Mutating a minibinder against a bacterial YqgF/RNase H-like domain

The surface covered by the binder was a largely helical stretch of a bacterial YqgF/RNase H-like domain-containing protein, with a hydrophobic patch flanked by polar and charged side chains. Two helices of the 64-residue minibinder lay against it. All structures and outcomes were computational predictions, not experimental measurements.

Target sequence: MSLLAVDLGIRTGLALFAEDGRLVWYRSQNFGSHARLRRGAPGVLRSCDTLTSVILEGGGSIANIWEKEALRFGLPVEIISAETWRADFLKPSIRNNGPLAKLAADDLARRVIDASGAKRPTSVRHDAAEAILIGLWGAIRAGWVGAVPW

Starting binder: MTSQDVFRQQLDELGDLFEKLSPKDKAENERLMQELKDNIQRWTPEQVQQYIKNVFALFRRKLQ

Co-folded model of the target and the binder:
Amino acid sequence: MSLLAVDLGIRTGLALFAEDGRLVWYRSQNFGSHARLRRGAPGVLRSCDTLTSVILEGGGSIANIWEKEALRFGLPVEIISAETWRADFLKPSIRNNGPLAKLAADDLARRVIDASGAKRPTSVRHDAAEAILIGLWGAIRAGWVGAVPW
Amino acid sequence: MTSQDVFRQQLDELGDLFEKLSPKDKAENERLMQELKDNIQRWTPEQVQQYIKNVFALFRRKLQ
């Protein structure tokens, strides 16, 4: 089983978690337009080995694109806000301060990457960092992750 | 303790101090955290540490 986390946008954050709790891959992908996103989303879903669920952060027409594609693949979709995972990972004084929340999220995402054993540049785009934390949140709720790497 | 752990503790303390500021002082100083975020990848570690120390000193003075 695997879980795809999506930080919604034309420039999209993506992170895939496996049932063993491991971060399999992550990326920032710029689709460039709604039309290109509609054409590209099926390929993203097909590329995920043993995909069983999708979590989206955000809404609007971009969320509708992913929901429709996930439905075609027979995949359940959950839509959350940033506050959902921030409440679990960040203390109140941090999550209530936008810039500090972003700095802390980037730091935590690097810890998840390091724990996965993947060697990546230390500079990670924020949308990929958010997707990693969305995915970690989902993996913990699924029972795939017992302890965070911090 | 790693440097990453030290940095996270500094962010936590900045958040705690900022939250204690008066509404006026919050409004006047809220951009300081945005400036840190905007420059974190551009500044050297020494510049980041000096900036954080300067902001700590400012907030602690406001809370006296």

Below, residues numbered up to 64 belong to the binder, and higher numbers to the target. Each trial modified the current lead, initially the starting design, and only predicted improvements were carried forward.

Trial 1. Phe18→Tyr/Leu36→Met altered a first-helix ring that grazed Asn97 and a second-helix leucine resting on Leu103. Carrying both, the binder was predicted to be severely impaired. No reliable pose emerged, so the contacts could not explain the loss.

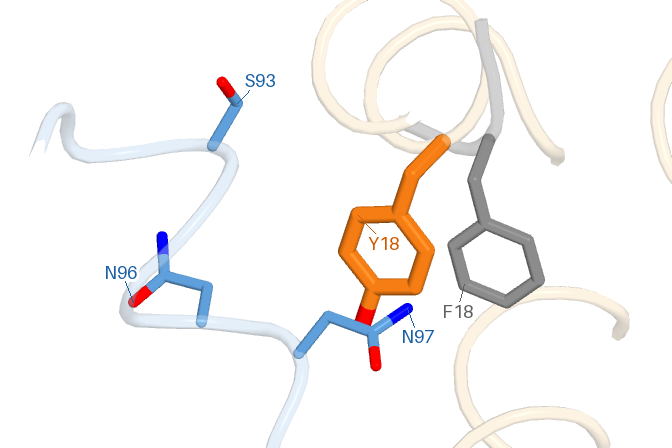
Phe18→Tyr near Ser93, Asn96 and Asn97, with the old side chain gray, the new one orange and target residues blue. The close-ups each come from a single predicted structure, whose polar contacts are dashed; some don't hold up in repeat predictions, and the text doesn't count them.

Trial 2. In Gln4→Glu/Arg8→Ile, the original glutamine hydrogen-bonded to Asp107 and Arg111, while the arginine only skirted them. The variant plausibly bound far worse in the model, which could not place it confidently. A carboxylate beside Asp107 may have been repelled.

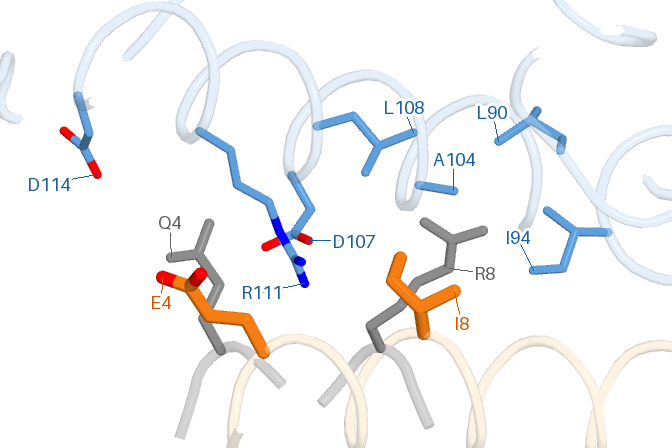
Gln4→Glu/Arg8→Ile near Asp107, Leu108 and Arg111.

Trial 3. Leu11→Asp/Asp16→Pro replaced a leucine packed against Leu103 and Ala104, and an aspartate bonded to Lys91 and Ser93. Predicted binding fell sharply, leaving no dependable pose. Either a charge against the hydrophobic patch or a proline within the first helix could have been responsible.

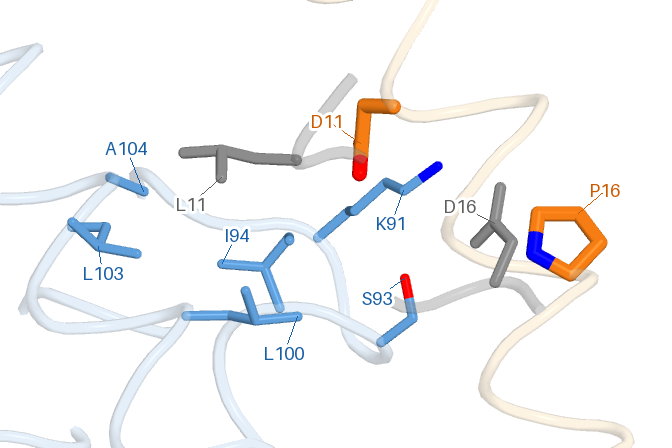
Leu11→Asp/Asp16→Pro overlaid on the earlier pose, near Lys91, Ser93 and Leu103.

Trial 4. Gly15→Thr/Glu19→Arg changed a glycine lying lightly against Ser93 and Leu100, and a glutamate resting on Ser93. Modelled binding was greatly impaired and the placement uncertain. Threonine may have crowded the helix, or arginine been repelled by Lys91.

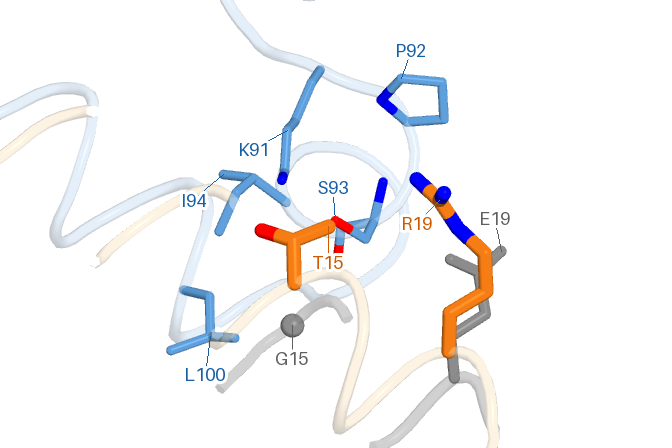
Gly15→Thr/Glu19→Arg overlaid on the earlier pose, near Lys91, Ser93 and Leu100.

Trial 5. Glu19→Arg/Leu36→Gly substituted residues touching Ser93 and Leu103, respectively. The binder was expected to bind much worse, and no convincing complex formed. Glycine offers no side chain for packing and tends to loosen helices, although the arginine was equally suspect.

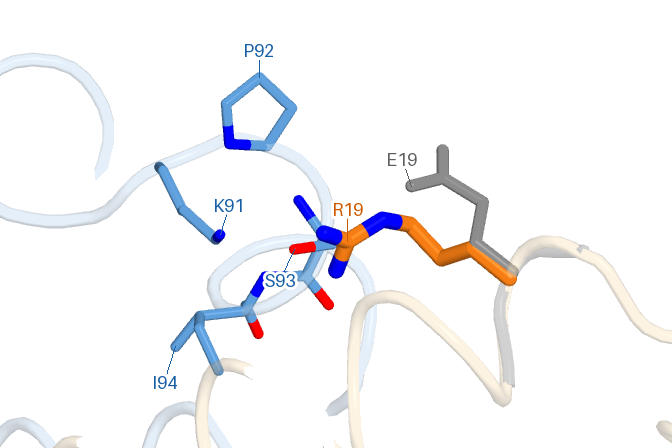
Glu19→Arg overlaid on the earlier pose, near Lys91, Pro92 and Ser93.

Trial 6. Gln4→Val/Glu19→Gly removed the side chains that met Asp107 and Arg111 at one end of the first helix and Ser93 at the other. Computed binding dropped steeply, without a trustworthy pose. Valine cannot form side-chain hydrogen bonds, and both replacements suit helices poorly, which may have contributed.

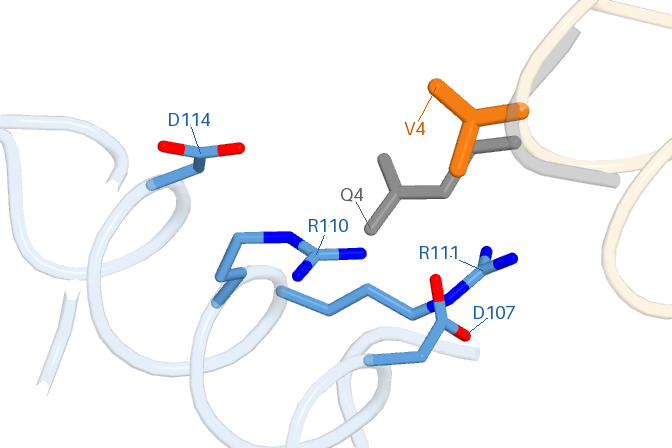
Gln4→Val overlaid on the earlier pose, near Asp107, Arg110 and Arg111.

Trial 7. Phe18→Tyr/Lys37→Tyr exchanged the ring grazing Asn97 and a second-helix lysine lying across Pro99, Lys102 and Leu103. Predicted binding improved, and this became the current lead. Tyr18 hydrogen-bonded to the Asn96 backbone and packed against Asn96 and Asn97, while Glu19 also bonded to Asn96. Tyr37 covered Lys102, Leu103 and His126. The added hydroxyl and the removal of a positive charge beside Lys102 could both have helped. Since Tyr18 was also present in trial 1, the loss there probably involved Met36.

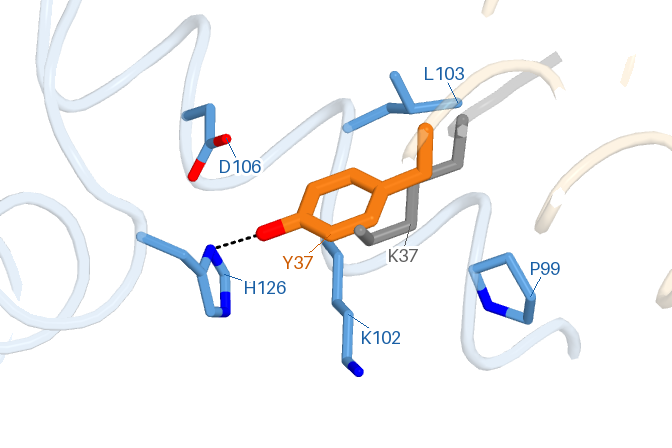
Lys37→Tyr near Lys102, Leu103 and His126.

Trial 8. Asp12→Phe/Tyr18→Thr replaced an aspartate against Lys91 and the tyrosine bonded to Asn96. The model suggested weaker binding than the current lead. Phe12 reached Ile94 and Trp150, but Thr18 merely brushed Asn97, and the Glu19–Asn96 and Asn29–Asn97 hydrogen bonds disappeared. The new packing apparently did not compensate for the polar contacts lost.

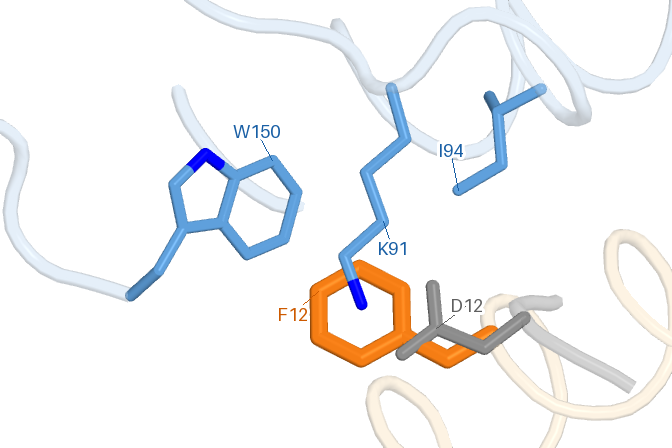
Asp12→Phe near Lys91, Ile94 and Trp150.

Trial 9. Phe7→Met/Asp12→Trp altered a ring just touching Leu103 and Asp107, and the aspartate beside Lys91. Predicted binding was down substantially. Trp12 packed against Leu90, Lys91 and Ile94, Met7 made no lasting contact, and Gln4 lost its bond to Asp107. Bulk may have been a poor substitute for negative charge near Lys91.

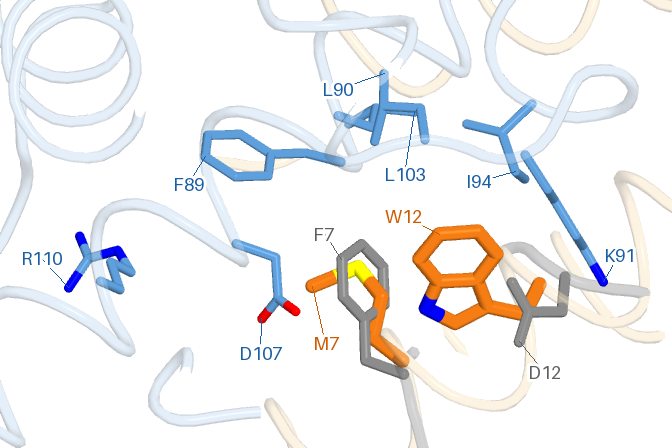
Phe7→Met/Asp12→Trp near Lys91, Ile94, Leu103 and Asp107.

Trial 10. Leu11→Pro/Tyr37→Arg changed a leucine on Leu100, Leu103 and Ala104, and the tyrosine on Lys102, Leu103 and His126. The binder was predicted to be badly impaired and could not be positioned reliably. Proline probably disturbed the first helix, while arginine restored positive charge near Lys102.

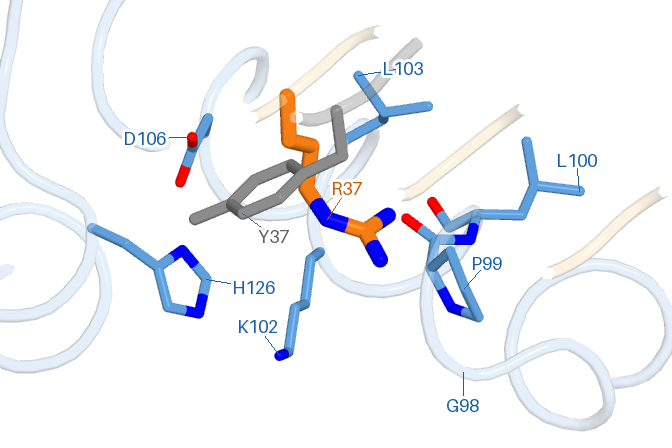
Tyr37→Arg overlaid on the earlier pose, near Lys102, Leu103 and His126.

Trial 11. In Gln4→Leu/Met33→Leu, the glutamine had bonded to Asp107, Arg120 and Arg111, and the methionine had rested on Pro99. The variant was expected to bind far worse. Leu4 retained only the Arg111 contacts. Leu33 added Leu100, but Leu11 and Leu14 both left that residue. Lost hydrogen bonds or shifted packing could account for the decline.

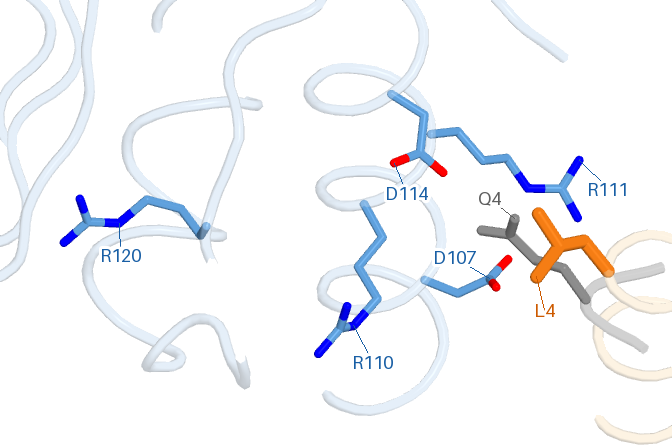
Gln4→Leu near Asp107, Arg111 and Arg120.

Trial 12. Arg8→Glu/Asp16→Ser removed a positive charge close to Arg111 and a salt bridge to Lys91. Computed binding stayed about level, and the current lead was retained. Both new residues made only slight contact. Asp12 gained hydrogen bonds to Ser93, while the Gln4–Asp107 and Tyr18–Asn96 bonds were lost. Relief of repulsion may have offset the losses, and the Asp16 salt bridge appeared dispensable here.

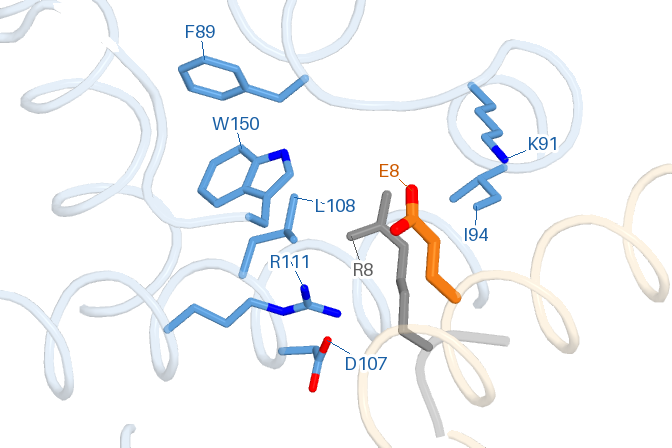
Arg8→Glu near Ile94, Asp107 and Arg111.

Trial 13. Gln4→Val/Asp5→Tyr replaced the glutamine bonded to Asp107, Arg120 and Arg111, and an aspartate salt-bridged to Arg111. Modelled binding was heavily impaired. Val4 only packed against Arg111, Tyr5 scarcely reached it, and Leu11 and Leu14 left Leu100. This charged end of the site probably needed polar partners.

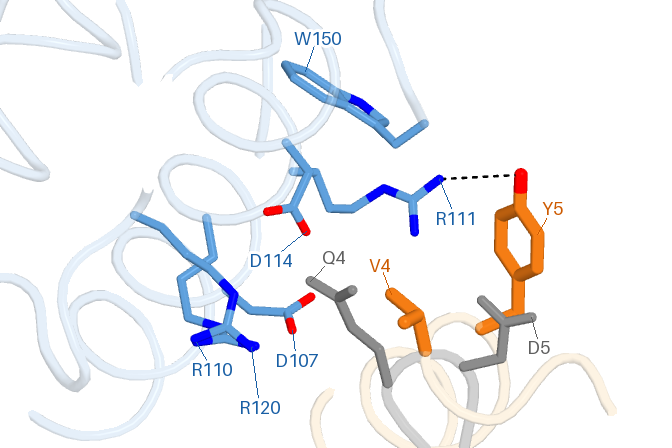
Gln4→Val/Asp5→Tyr near Asp107, Arg111 and Arg120.

Trial 14. Leu11→Trp/Tyr18→Asn changed the leucine on the hydrophobic patch and the tyrosine against Asn96 and Asn97. The prediction was for much poorer binding. Trp11 touched Leu103, Ala104 and Asp107, and Asn18 bonded to Asn97, but Gln4, Glu19 and Asn29 each lost a hydrogen bond. The large indole may have displaced the helix, and asparagine was probably too short to replace tyrosine.

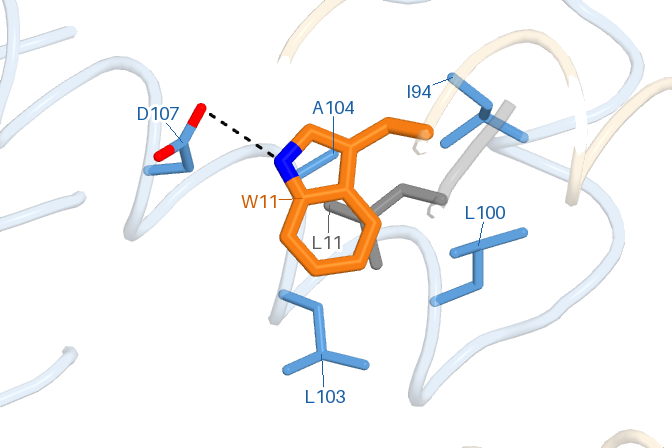
Leu11→Trp near Leu100, Leu103, Ala104 and Asp107.

Trial 15. Asp12→Ile/Tyr18→Ala substituted the residues facing Lys91 and the Asn96–Asn97 pair. Predicted binding went down. Ile12 still packed against Lys91, but Ala18 made no stable contact and Glu19 lost its bond to Asn96. The pattern again suggested that Tyr18 supported its neighbor, although the lost charge at position 12 could also have mattered.

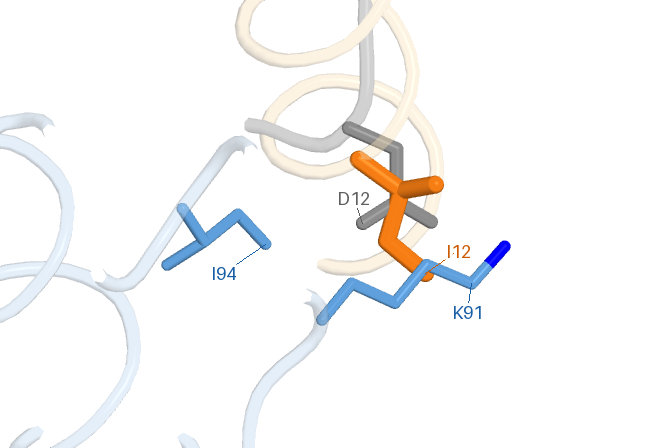
Asp12→Ile near Lys91 and Ile94.

Trial 16. Asn29→Thr/Gln41→Met altered two second-helix residues, one hydrogen-bonded to Asn97 and the other resting on Ser123, both partners lying in loops. The binder was predicted to be greatly impaired. Met41 kept the Ser123 contact, whereas Thr29 no longer engaged the target. The missing bond was a possible cause, but hardly explained so large a loss.

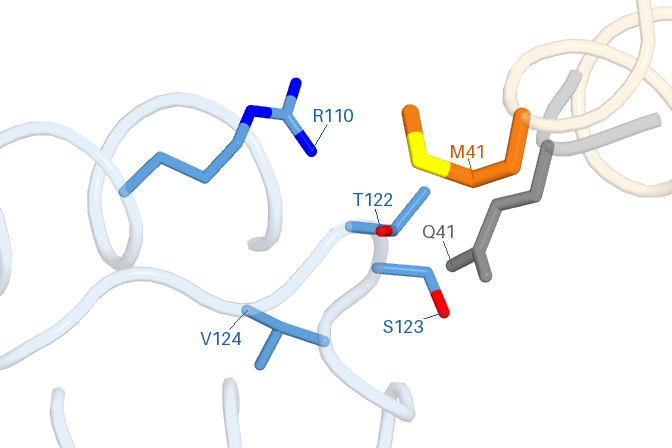
Gln41→Met near Thr122, Ser123 and Val124.

Trial 17. Gln4→His/Gly15→Leu replaced the glutamine bonded to Asp107, Arg120 and Arg111, and the glycine close to Ser93 and Leu100. The variant plausibly bound far worse in the model, with no secure pose. As with threonine earlier, there may have been too little room at position 15.

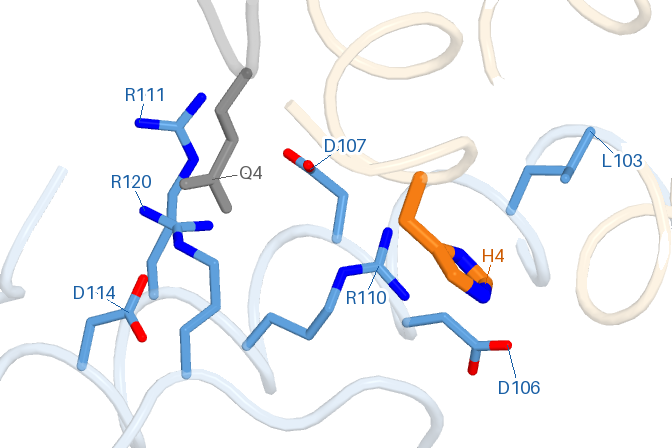
Gln4→His overlaid on the earlier pose, near Asp107, Arg111 and Arg120.

Trial 18. Arg8→His/Leu11→Gln changed the arginine close to Arg111 and the leucine on Leu100, Leu103 and Ala104. Predicted binding rose, and the variant became the current lead. His8 hydrogen-bonded to Asp107 and packed against it and Arg111, while Gln11 met Ile94. Phe7 settled onto Leu100 and Leu103, and Gln4 moved from Asp107 and Arg111 to Arg110. Histidine probably eased the repulsion while Phe7 took over the hydrophobic packing, but the two mutations were not tested separately.

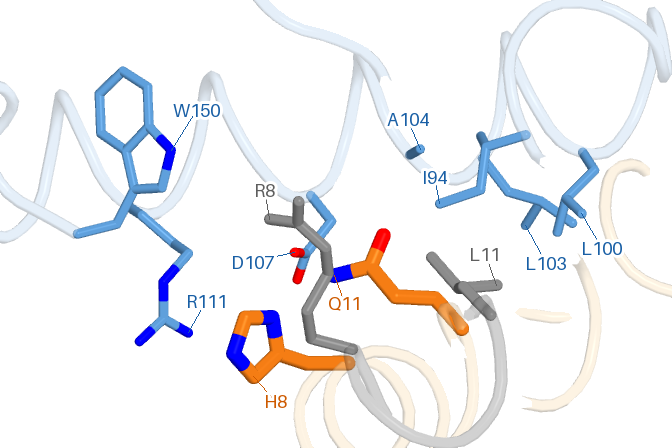
Arg8→His/Leu11→Gln near Ile94, Leu103, Asp107 and Arg111.

The best design overall carried Arg8→His/Leu11→Gln/Phe18→Tyr/Lys37→Tyr. Its interface was modelled with confidence, and it was predicted to bind far better than the starting design.

Final binder: MTSQDVFHQQQDELGDLYEKLSPKDKAENERLMQELYDNIQRWTPEQVQQYIKNVFALFRRKLQ

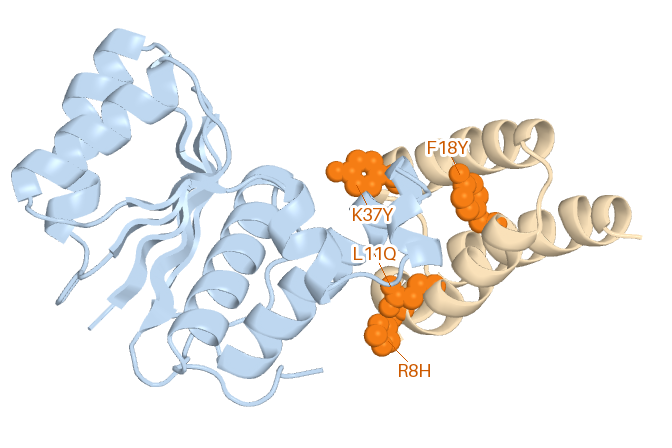
The final complex, with the target pale blue, the binder pale orange and side chains differing from the start as orange spheres.

The predictions favored hydrophobic cover over the target's Pro99, Leu100, Leu103 and Ala104, supplied by the binder's Phe7, Leu14, Met33, Leu36, Tyr37 and Ile40. Around this patch they favored matched polar partners: Tyr18 reaching the Asn96 backbone, Asn29 bonding to Asn97, an acidic residue at position 12 for Lys91, and histidine at position 8 for Asp107. Position 11 accepted leucine or, alongside His8, glutamine.

Because mutations came in pairs, the warnings were tentative. Every variant that replaced Gln4, Asp12, Gly15, Glu19 or Leu36, or shortened Tyr18, was predicted to bind less well. The predictions also argued against proline or added glycine in the contacting helices, aspartate or tryptophan at position 11, and positive charges facing the target's Lys91, Lys102 or Arg111.